Reshaping a minibinder against a retroviral integrase

An isoleucine lies exposed among the arginines, lysines and glutamates of a helix in the integrase catalytic domain of Walleye dermal sarcoma virus. That helix and its neighboring loops are the target site for a 65-residue minibinder.

Target sequence: LPSRPFAHLQIDFVQMCVKKPMYALVIIDVFSKWPEIIPCNKEDAKTVCDILMKDIIPRWGLPDQIDSDQGTHFTAKISQELTHSIGVAWKLHCPGHPRSSGIVERTNRTLKSKIIKAQEQLQLSKWTEVLPYVLLEMRATPKKHGLSPHEIVMGRP

Starting binder: LKGIKRLKDAKRALKIARENVEYYDKQYDIAKAQGDKKAAKYNLAMFEFYVQFAFAALDRIHELS

Folding the sequences together gives this model.
């Protein structure tokens, strides 16, 4: 299959803090490294499906593959829920044991560091309030090959 | 951080927490590159500890503001 932005997503939940919302769903486009970060309170397949249907698929289209570290039962539930909700023929590959989890792990650490710094700099008490600024910075930051996620996804600087 | 009564002390706690988050993030990357699984596990645990410490300090700053 041809590689394109948002055809292959890597997802993971990250625990942010003890106050609600406690978690974020971190979705990384493997092609561009473009991050999507959505606050949430539950770490289940329904939450993933709701977020994908509301925030990802309408904007970026249907993915061909979703990777997750959370095991076979979890990815099967995601595939089942998405296929049912979409109502059209669509083949989604959800491997139960992805070989690489390094990009999401690094993104999670970077996310936490940038959130803390942004909360201090902007004097905002809720971590969710700084997400637009953190995402803008992450999307605009050039990667090792010299291009930012924004440049790859949008086709321009 | 319940024991911190002054805003300046809460801000200092946040600064210390942020510095340690950055330090242990870098140490984790070094340990991973070396293939040292024990060091990687330790440094990740310390990173996560100081992240929670930083969130607690931010909450305390808000309470005292």
């Amino acid at each position: 299959l041809p590689s394109r932005p948002f055809a292959h997503l890597q997802i993971d939940f990250v625990q942010m803090c003890v106050k609600k919302p406690m978690y974020a769903l971190v979705i990384i486009d493997v092609f561009s490294k473009w991050p999507e970060i959505i606050p949430c309170n539950k770490e289940d397949a329904k939450t993933v499906c709701d977020i994908l249907m509301k925030d990802i698929i309408p904007r970026w289209g249907l993915p061909d593959q979703i990777d997750s570290d959370q095991g076979t039962h979890f990815t099967a539930k995601i595939s089942q829920e998405l296929t049912h909700s979409i109502g059209v023929a669509w083949k989604l590959h959800c491997p139960g044991h992805p070989r690489s989890s390094g990009i999401v792990e690094r993104t999670n650490r970077t996310l936490k560091s940038k959130i803390i710094k942004a909360q201090e700099q902007l004097q905002l008490s809720k971590w969710t309030e700084v997400l637009p600024y953190v995402l803008l910075e992450m999307r605009a930051t050039p990667k090792k090959h010299g291009l930012s996620p924004h440049e790859i996804v949008m086709g321009r600087p | 951080l319940k024991g911190i009564k002054r805003l300046k002390d809460a801000k200092r706690a946040l600064k210390i927490a942020r510095e340690n988050v950055e330090y242990y993030d870098k140490q984790y990357d070094i340990a991973k590159a070396q293939g040292d699984k024990k060091a990687a596990k330790y440094n990740l645990a310390m990173f996560e500890f100081y992240v929670q410490f930083a969130f607690a300090a931010l909450d305390r700053i808000h309470e005292l503001s």

All structures and outcomes here are computational predictions, not experimental measurements.

The binder's first helix runs along the target from Glu120 to Glu105, while its second covers the isoleucine, Ile116, and reaches the target loop from Met16 to Lys19. Every replacement is in the binder. Each mutant is built from and compared with the reference, the best design so far.

What comes of methionine in place of Arg18 and leucine in place of Ala57? Arg18 lies against the target's Ile116 and like-charged Lys117 and forms a salt bridge with Glu120, while Ala57 has no lasting contact. The calculation finds little difference, and the reference stays. Met18 touches the same residues and Leu57 none, so losing a repulsion may offset losing the bridge.

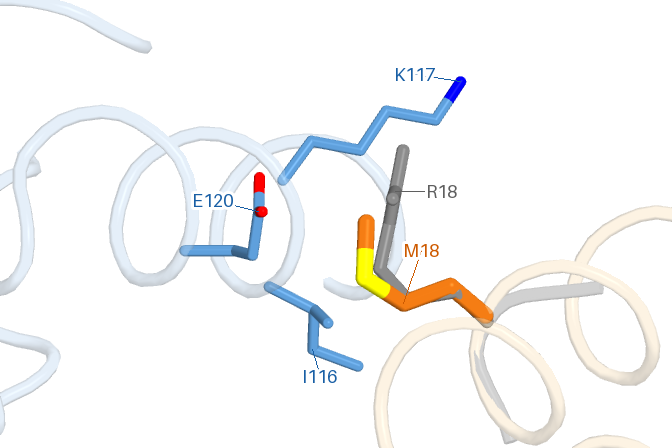
Methionine (orange) in place of Arg18 (gray), with the target's Ile116, Lys117 and Glu120 (blue). In every panel, a dashed line is a polar contact in that particular model; the description keeps to bonds found in a majority of the models.

How about tyrosine in place of that same Arg18, aspartate in place of Tyr28 and glutamate in place of Asp59? Tyr28 hydrogen-bonds to the target's Glu105 and rests on Arg109, and Asp59 pairs with the target's Lys19. This mutant is strongly disfavored by the calculation. No reliable pose emerges, though a short acid near Glu105 is a plausible liability.

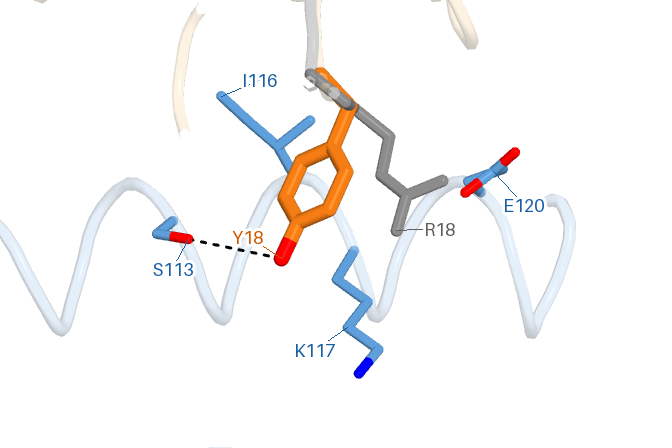
Tyrosine in place of Arg18, near the target's Ile116, Lys117 and Glu120.

And if methionine in place of Arg18 comes with tyrosine in place of Val21, which touches the target's Ser113? The pair is predicted to improve binding and becomes the reference. Met18 keeps arginine's packing, and Tyr21 reaches the target's Ile116 as well as Ser113, although the binder's Phe47 leaves Lys112. Since Met18 brought no gain alongside Leu57, the ring's added coverage is the likelier reason.

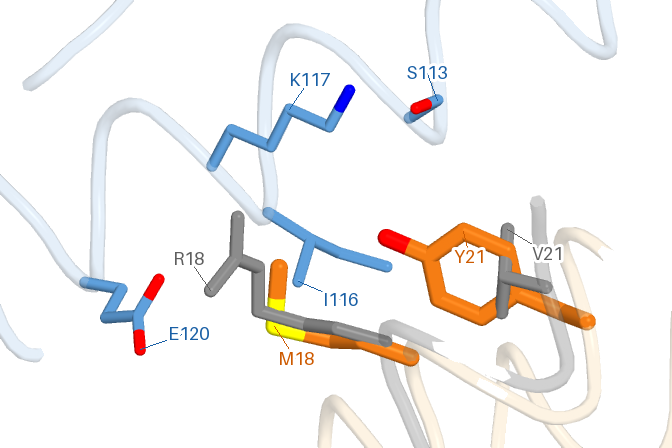
Methionine in place of Arg18 and tyrosine in place of Val21, by the target's Ser113, Ile116, Lys117 and Glu120.

What happens with histidine in place of Asp25 and leucine in place of Tyr28? Asp25 forms a salt bridge with the target's Arg109, beside Tyr28's hydrogen bond to Glu105. The result is computed to be highly unfavorable, with no dependable pose. Histidine lacks the negative charge and leucine the hydroxyl, so either loss could matter.

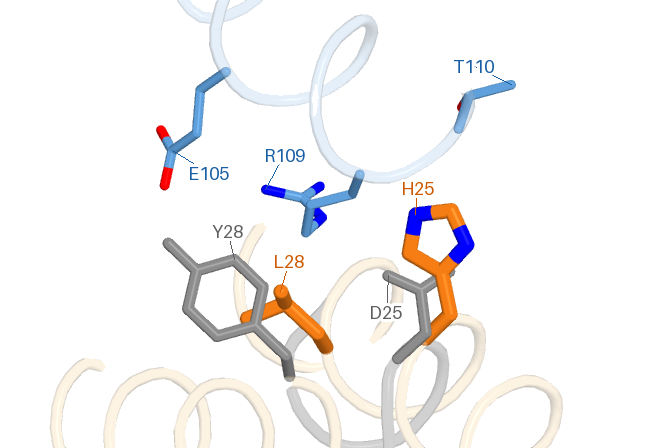
Histidine in place of Asp25 and leucine in place of Tyr28, near the target's Glu105 and Arg109.

How does the second helix take tryptophan in place of Leu44, leucine in place of Glu48 and proline in place of Asp59? Leu44 grazes the target's Glu105 and Arg109, while the acids pair with Lys112 and Lys19 respectively. These replacements are predicted to impair binding severely, and the binder's position becomes uncertain. Both acids are gone, and proline may also distort the helix.

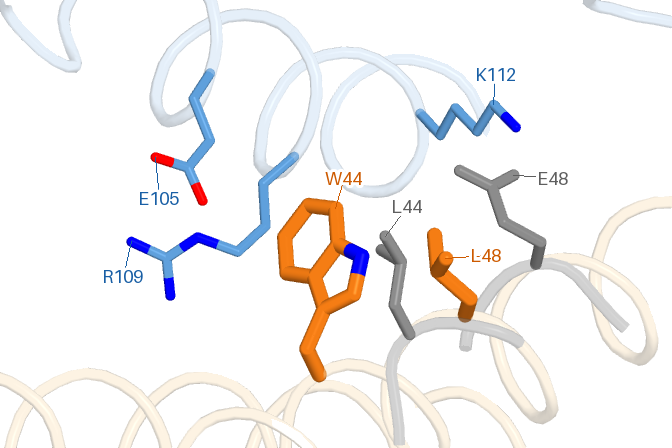
Tryptophan in place of Leu44 and leucine in place of Glu48, near the target's Glu105, Arg109 and Lys112.

What of arginine in place of Tyr21 and glutamate in place of Val51? Both old residues touch the target's Ile116, with Tyr21 also on Ser113 and Val51 on Lys112. The calculation heavily disfavors this mutant and settles on no pose. Charges probably make poor cover for an isoleucine, since burying them means stripping away their water.

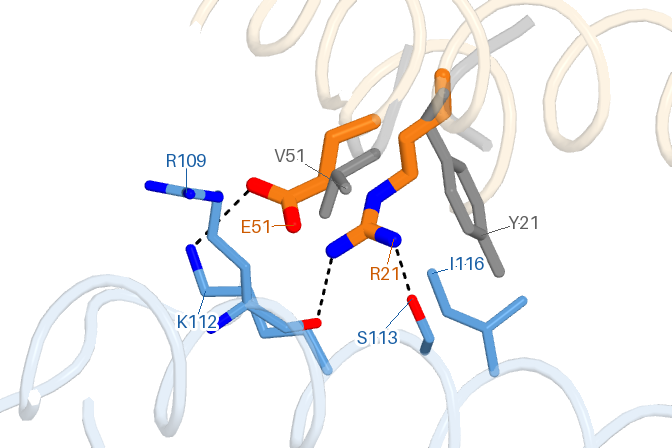
Arginine in place of Tyr21 and glutamate in place of Val51, near the target's Lys112, Ser113 and Ile116.

Consider leucine in place of Phe47 and asparagine in place of Gln52: does shortening them matter? Phe47 rests on the target's Arg109, and Gln52 hydrogen-bonds to the backbone of the target's Met16. The pair is computed to be very unfavorable, leaving no trustworthy pose. Leucine offers arginine no aromatic face, and asparagine may fall short of the backbone.

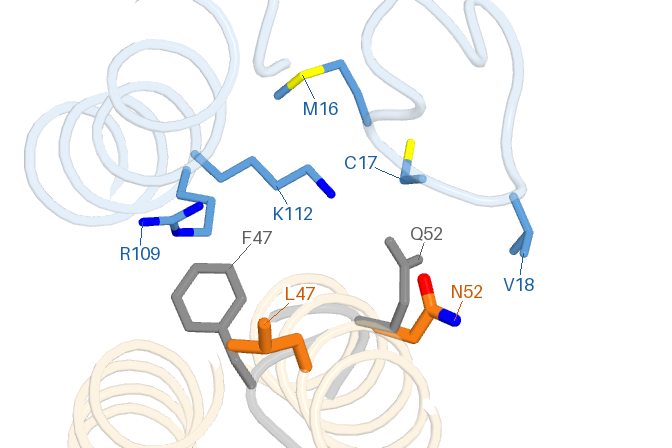
Leucine in place of Phe47 and asparagine in place of Gln52, near the target's Met16 and Arg109.

What follows from arginine in place of Glu48, leucine in place of Phe55 and phenylalanine in place of Leu58? Glu48 pairs with the target's Lys112, Phe55 touches Met16, Cys17 and Ile116, and Leu58 meets Ile116 and Gln119. Predicted binding is greatly impaired. Without a credible pose, both the positive charge facing Lys112 and the reshaped hydrophobic surface remain suspects.

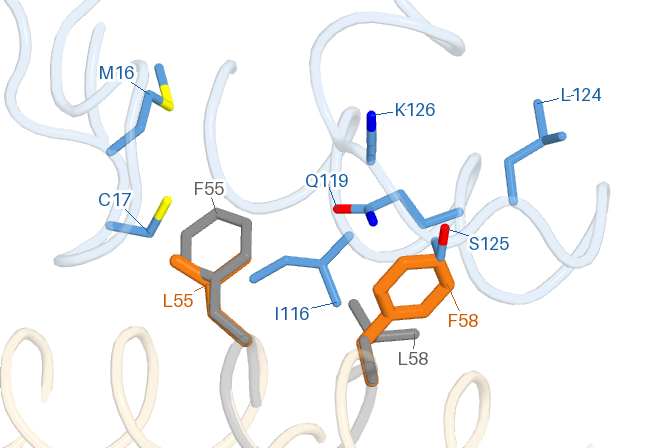
Leucine in place of Phe55 and phenylalanine in place of Leu58, overlaid on the earlier pose near the target's Met16, Cys17, Ile116 and Gln119.

How does the binder fare with serine in place of Phe47 and serine in place of Gln52, the partners of the target's Arg109 and Met16? It is strongly disfavored by the calculation. Ser47 makes no lasting contact, and Ser52 merely brushes the target's Cys17. Some new packing appears elsewhere, but Tyr21 leaves the target's Ile116 and Glu48 loses its bridge to Lys112, suggesting that the whole binder shifts.

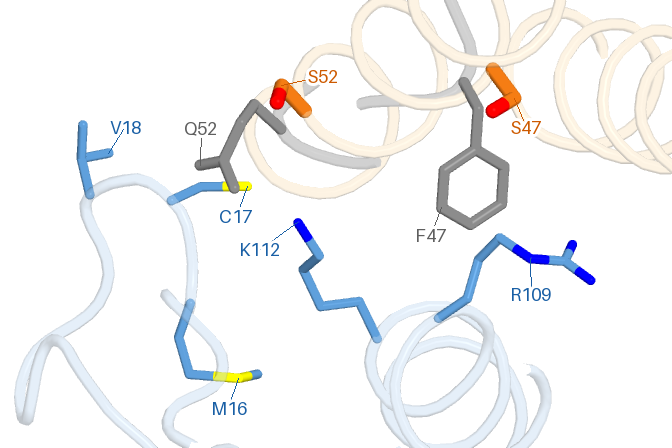
Serines in place of Phe47 and Gln52, near the target's Met16, Cys17 and Arg109.

What about glycine in place of Phe47, which lies on the target's Arg109, and phenylalanine in place of Leu58, which lies on Ile116 and Gln119? This combination is computed to be deeply unfavorable, and its placement is unresolved. Glycine removes the side chain and tends to loosen helices, while the new ring may crowd its neighbors.

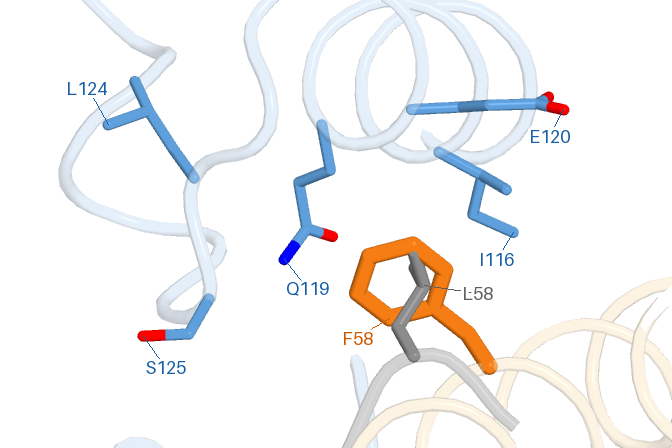
Phenylalanine in place of Leu58, near the target's Ile116 and Gln119.

Now what of tyrosine in place of Phe47 and methionine in place of Gln52, again facing the target's Arg109 and Met16? They are predicted to impair binding sharply, with no convincing pose. Tyrosine keeps the ring, but methionine cannot reproduce glutamine's hydrogen bond. Because every Gln52 mutant also alters Phe47, their effects cannot be separated.

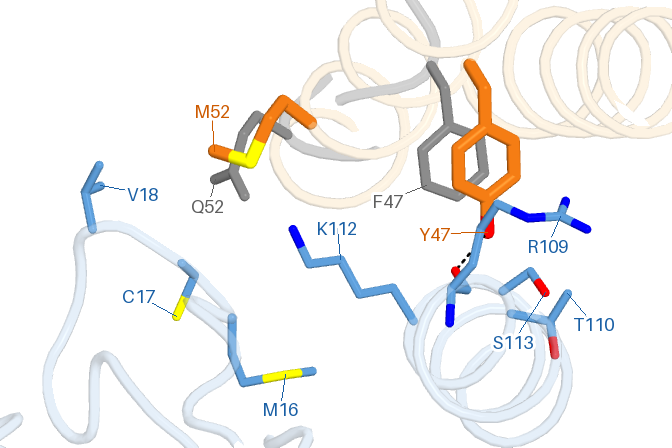
Tyrosine in place of Phe47 and methionine in place of Gln52, near the target's Met16 and Arg109.

What do serine in place of Lys2, threonine in place of Arg6 and lysine in place of Asn20 do, when none of the old residues steadily touches the target? The mutant is favored by the calculation and becomes the reference. The new residues make no steady contact either, so contacts offer no explanation. A slightly lower positive charge might suit this basic site.

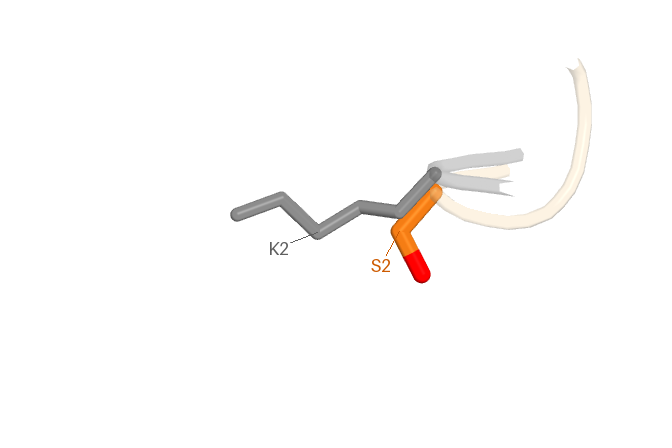
Serine in place of Lys2, with no target residue close enough to show.

Where do aspartate in place of Glu48 and lysine in place of Phe49 lead? Glu48 pairs with the target's Lys112, and Phe49 has no regular partner there. Together they are computed to be favorable, and both pass into the reference. Asp48 keeps the salt bridge, and Lys49 stays clear. The shorter acid may hold the lysine with less freedom, or the binder may benefit from shedding a hydrophobic ring.

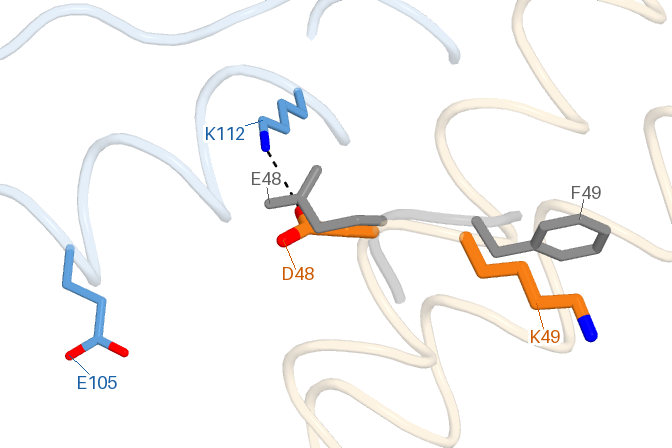
Aspartate in place of Glu48 and lysine in place of Phe49, with the target's Glu105 and Lys112.

What is the effect of methionine in place of Leu1 and phenylalanine in place of Gly3, both away from the interface? Predicted binding is essentially unchanged, and the reference stands. Neither new side chain engages the target, which probably explains the indifference, although the binder's Met18 slips off Glu120.

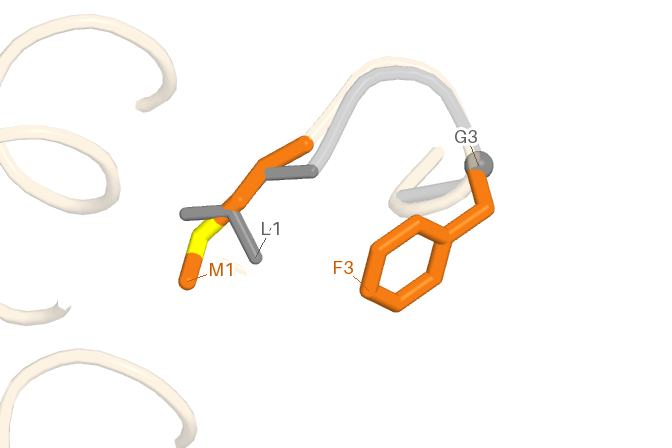
Methionine in place of Leu1 and phenylalanine in place of Gly3, with no target residue nearby.

And phenylalanine in place of Gly3 together with glutamate in place of Ala45 and phenylalanine in place of Tyr50, none of them in steady contact? The mutant is computed to be neutral and is not kept. The replacements also stay off the target, so these positions appear to have some latitude.

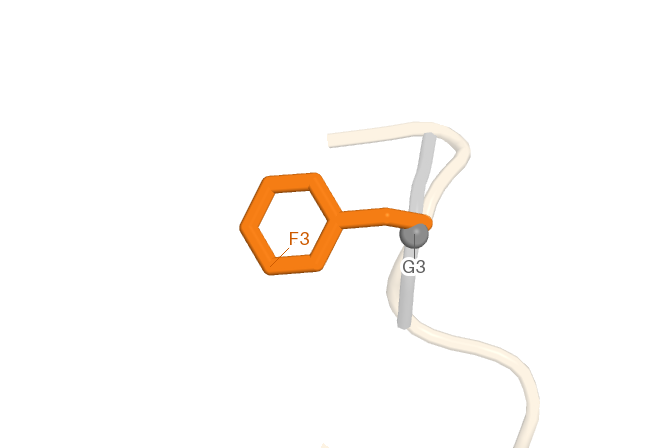
Phenylalanine in place of Gly3, with no target residue in range.

What happens given histidine in place of Leu14, which rests on the target's Glu120, and aspartate in place of Tyr28, which meets Glu105 and Arg109? The calculation disfavors this pair by a wide margin. His14 scarcely reaches Glu120, and Asp28 gains a salt bridge to Arg109 but abandons Glu105. The binder's Lys32 nears the like-charged Arg109, and its Leu58 leaves Ile116. The new bridge apparently cannot repay these changes.

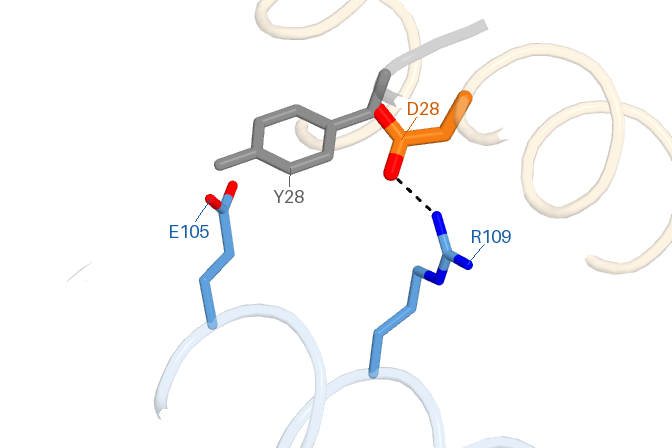
Aspartate in place of Tyr28, by the target's Glu105 and Arg109.

How do glutamine in place of Asp25 and serine in place of His62 compare? Asp25 pairs with the target's Arg109, and His62 lies against Ser125. They are predicted to impair binding, plainly but less drastically. Gln25 touches Arg109 without a salt bridge, and Ser62 only skims Ser125, so either weakened contact could be responsible.

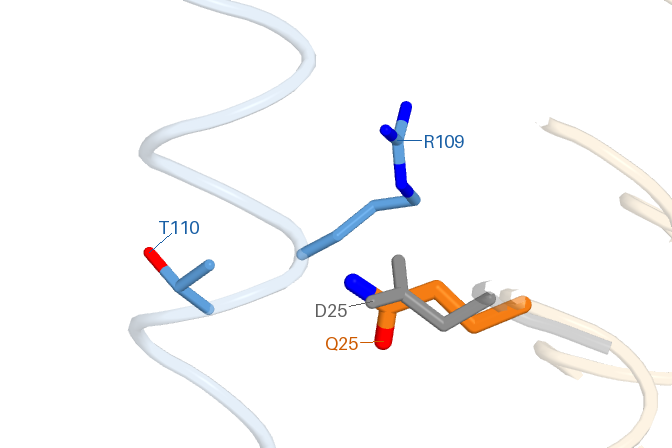
Glutamine in place of Asp25, by the target's Arg109 and Thr110.

What if glutamate in place of Asp25, still facing the target's Arg109, joins leucine in place of Phe55, which spans Met16, Cys17, Ile115 and Ile116? The outcome is computed to be highly unfavorable. Glu25 retains the bridge, but Leu55 misses Cys17 and Ile115, and the binder's Asp48 parts from Lys112. Leucine may underfill the hydrophobic patch, though the longer acid could also displace the binder.

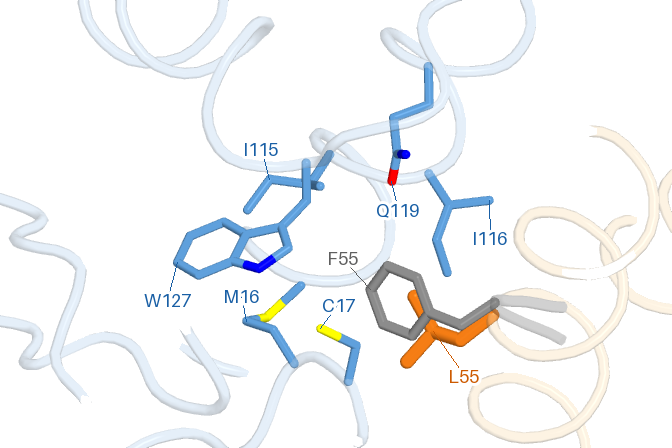
Leucine in place of Phe55, among the target's Met16, Cys17, Ile115 and Ile116.

What results from arginine in place of Asp29 and tryptophan in place of Val51? Asp29 bridges the target's Arg106 and Arg109, and Val51 sits against Lys112 and Ile116. This mutant is plainly disfavored by the calculation. Arg29 exchanges those bridges for a like charge near Arg109. Trp51 adds the target's Met16 and a hydrogen bond to the Lys112 backbone, but the binder's Phe55 moves from Met16 and Ile115 toward Trp127. Repulsion and crowding may both contribute.

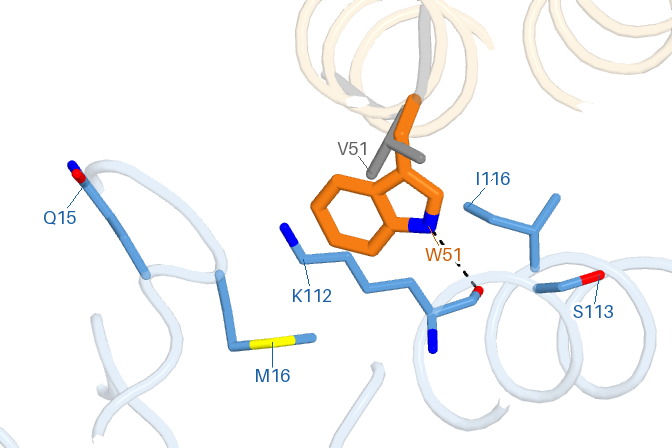
Tryptophan in place of Val51, near the target's Met16, Lys112 and Ile116.

The best design is the mutant that introduced Asp48 and Lys49, which also inherits Ser2, Thr6, Met18, Lys20 and Tyr21. It is computed to be far more favorable than the start, with a confidently modelled interface.

Final binder: LSGIKTLKDAKRALKIAMEKYEYYDKQYDIAKAQGDKKAAKYNLAMFDKYVQFAFAALDRIHELS

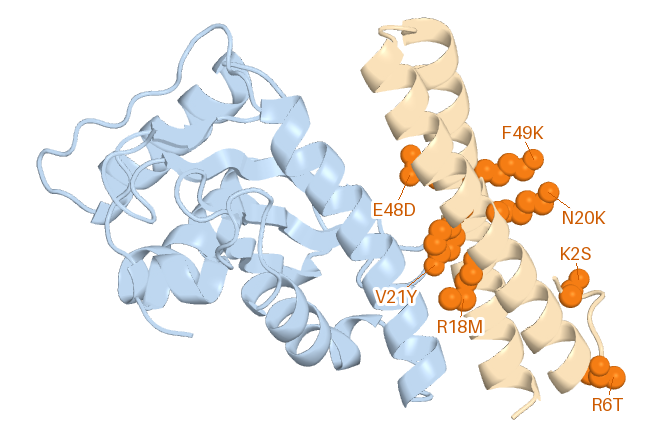
The final complex, with the target pale blue, the binder pale orange and side chains that differ from the start as orange spheres.

The predictions favor a hydrophobic cover for the target's Ile116, supplied by the binder's Met18, Tyr21, Val51, Ala54, Phe55 and Leu58, with a full aromatic ring at 55 reaching Cys17 and Ile115. Around it they favor acids facing the target's bases: Asp25 and Asp29 for Arg109 and Arg106, Asp48 for Lys112, and Asp59 for Lys19. The binder's Tyr28 and Gln52 supply hydrogen bonds to Glu105 and the Met16 backbone, while Phe47 offers a ring to Arg109.

Because replacements always came in groups, each individual preference is an inference. The predictions argue against charges over the target's Ile116, positive side chains facing its arginines and lysines, proline or glycine in the second helix, and trading the binder's contacting rings for smaller residues, even when a new salt bridge is on offer.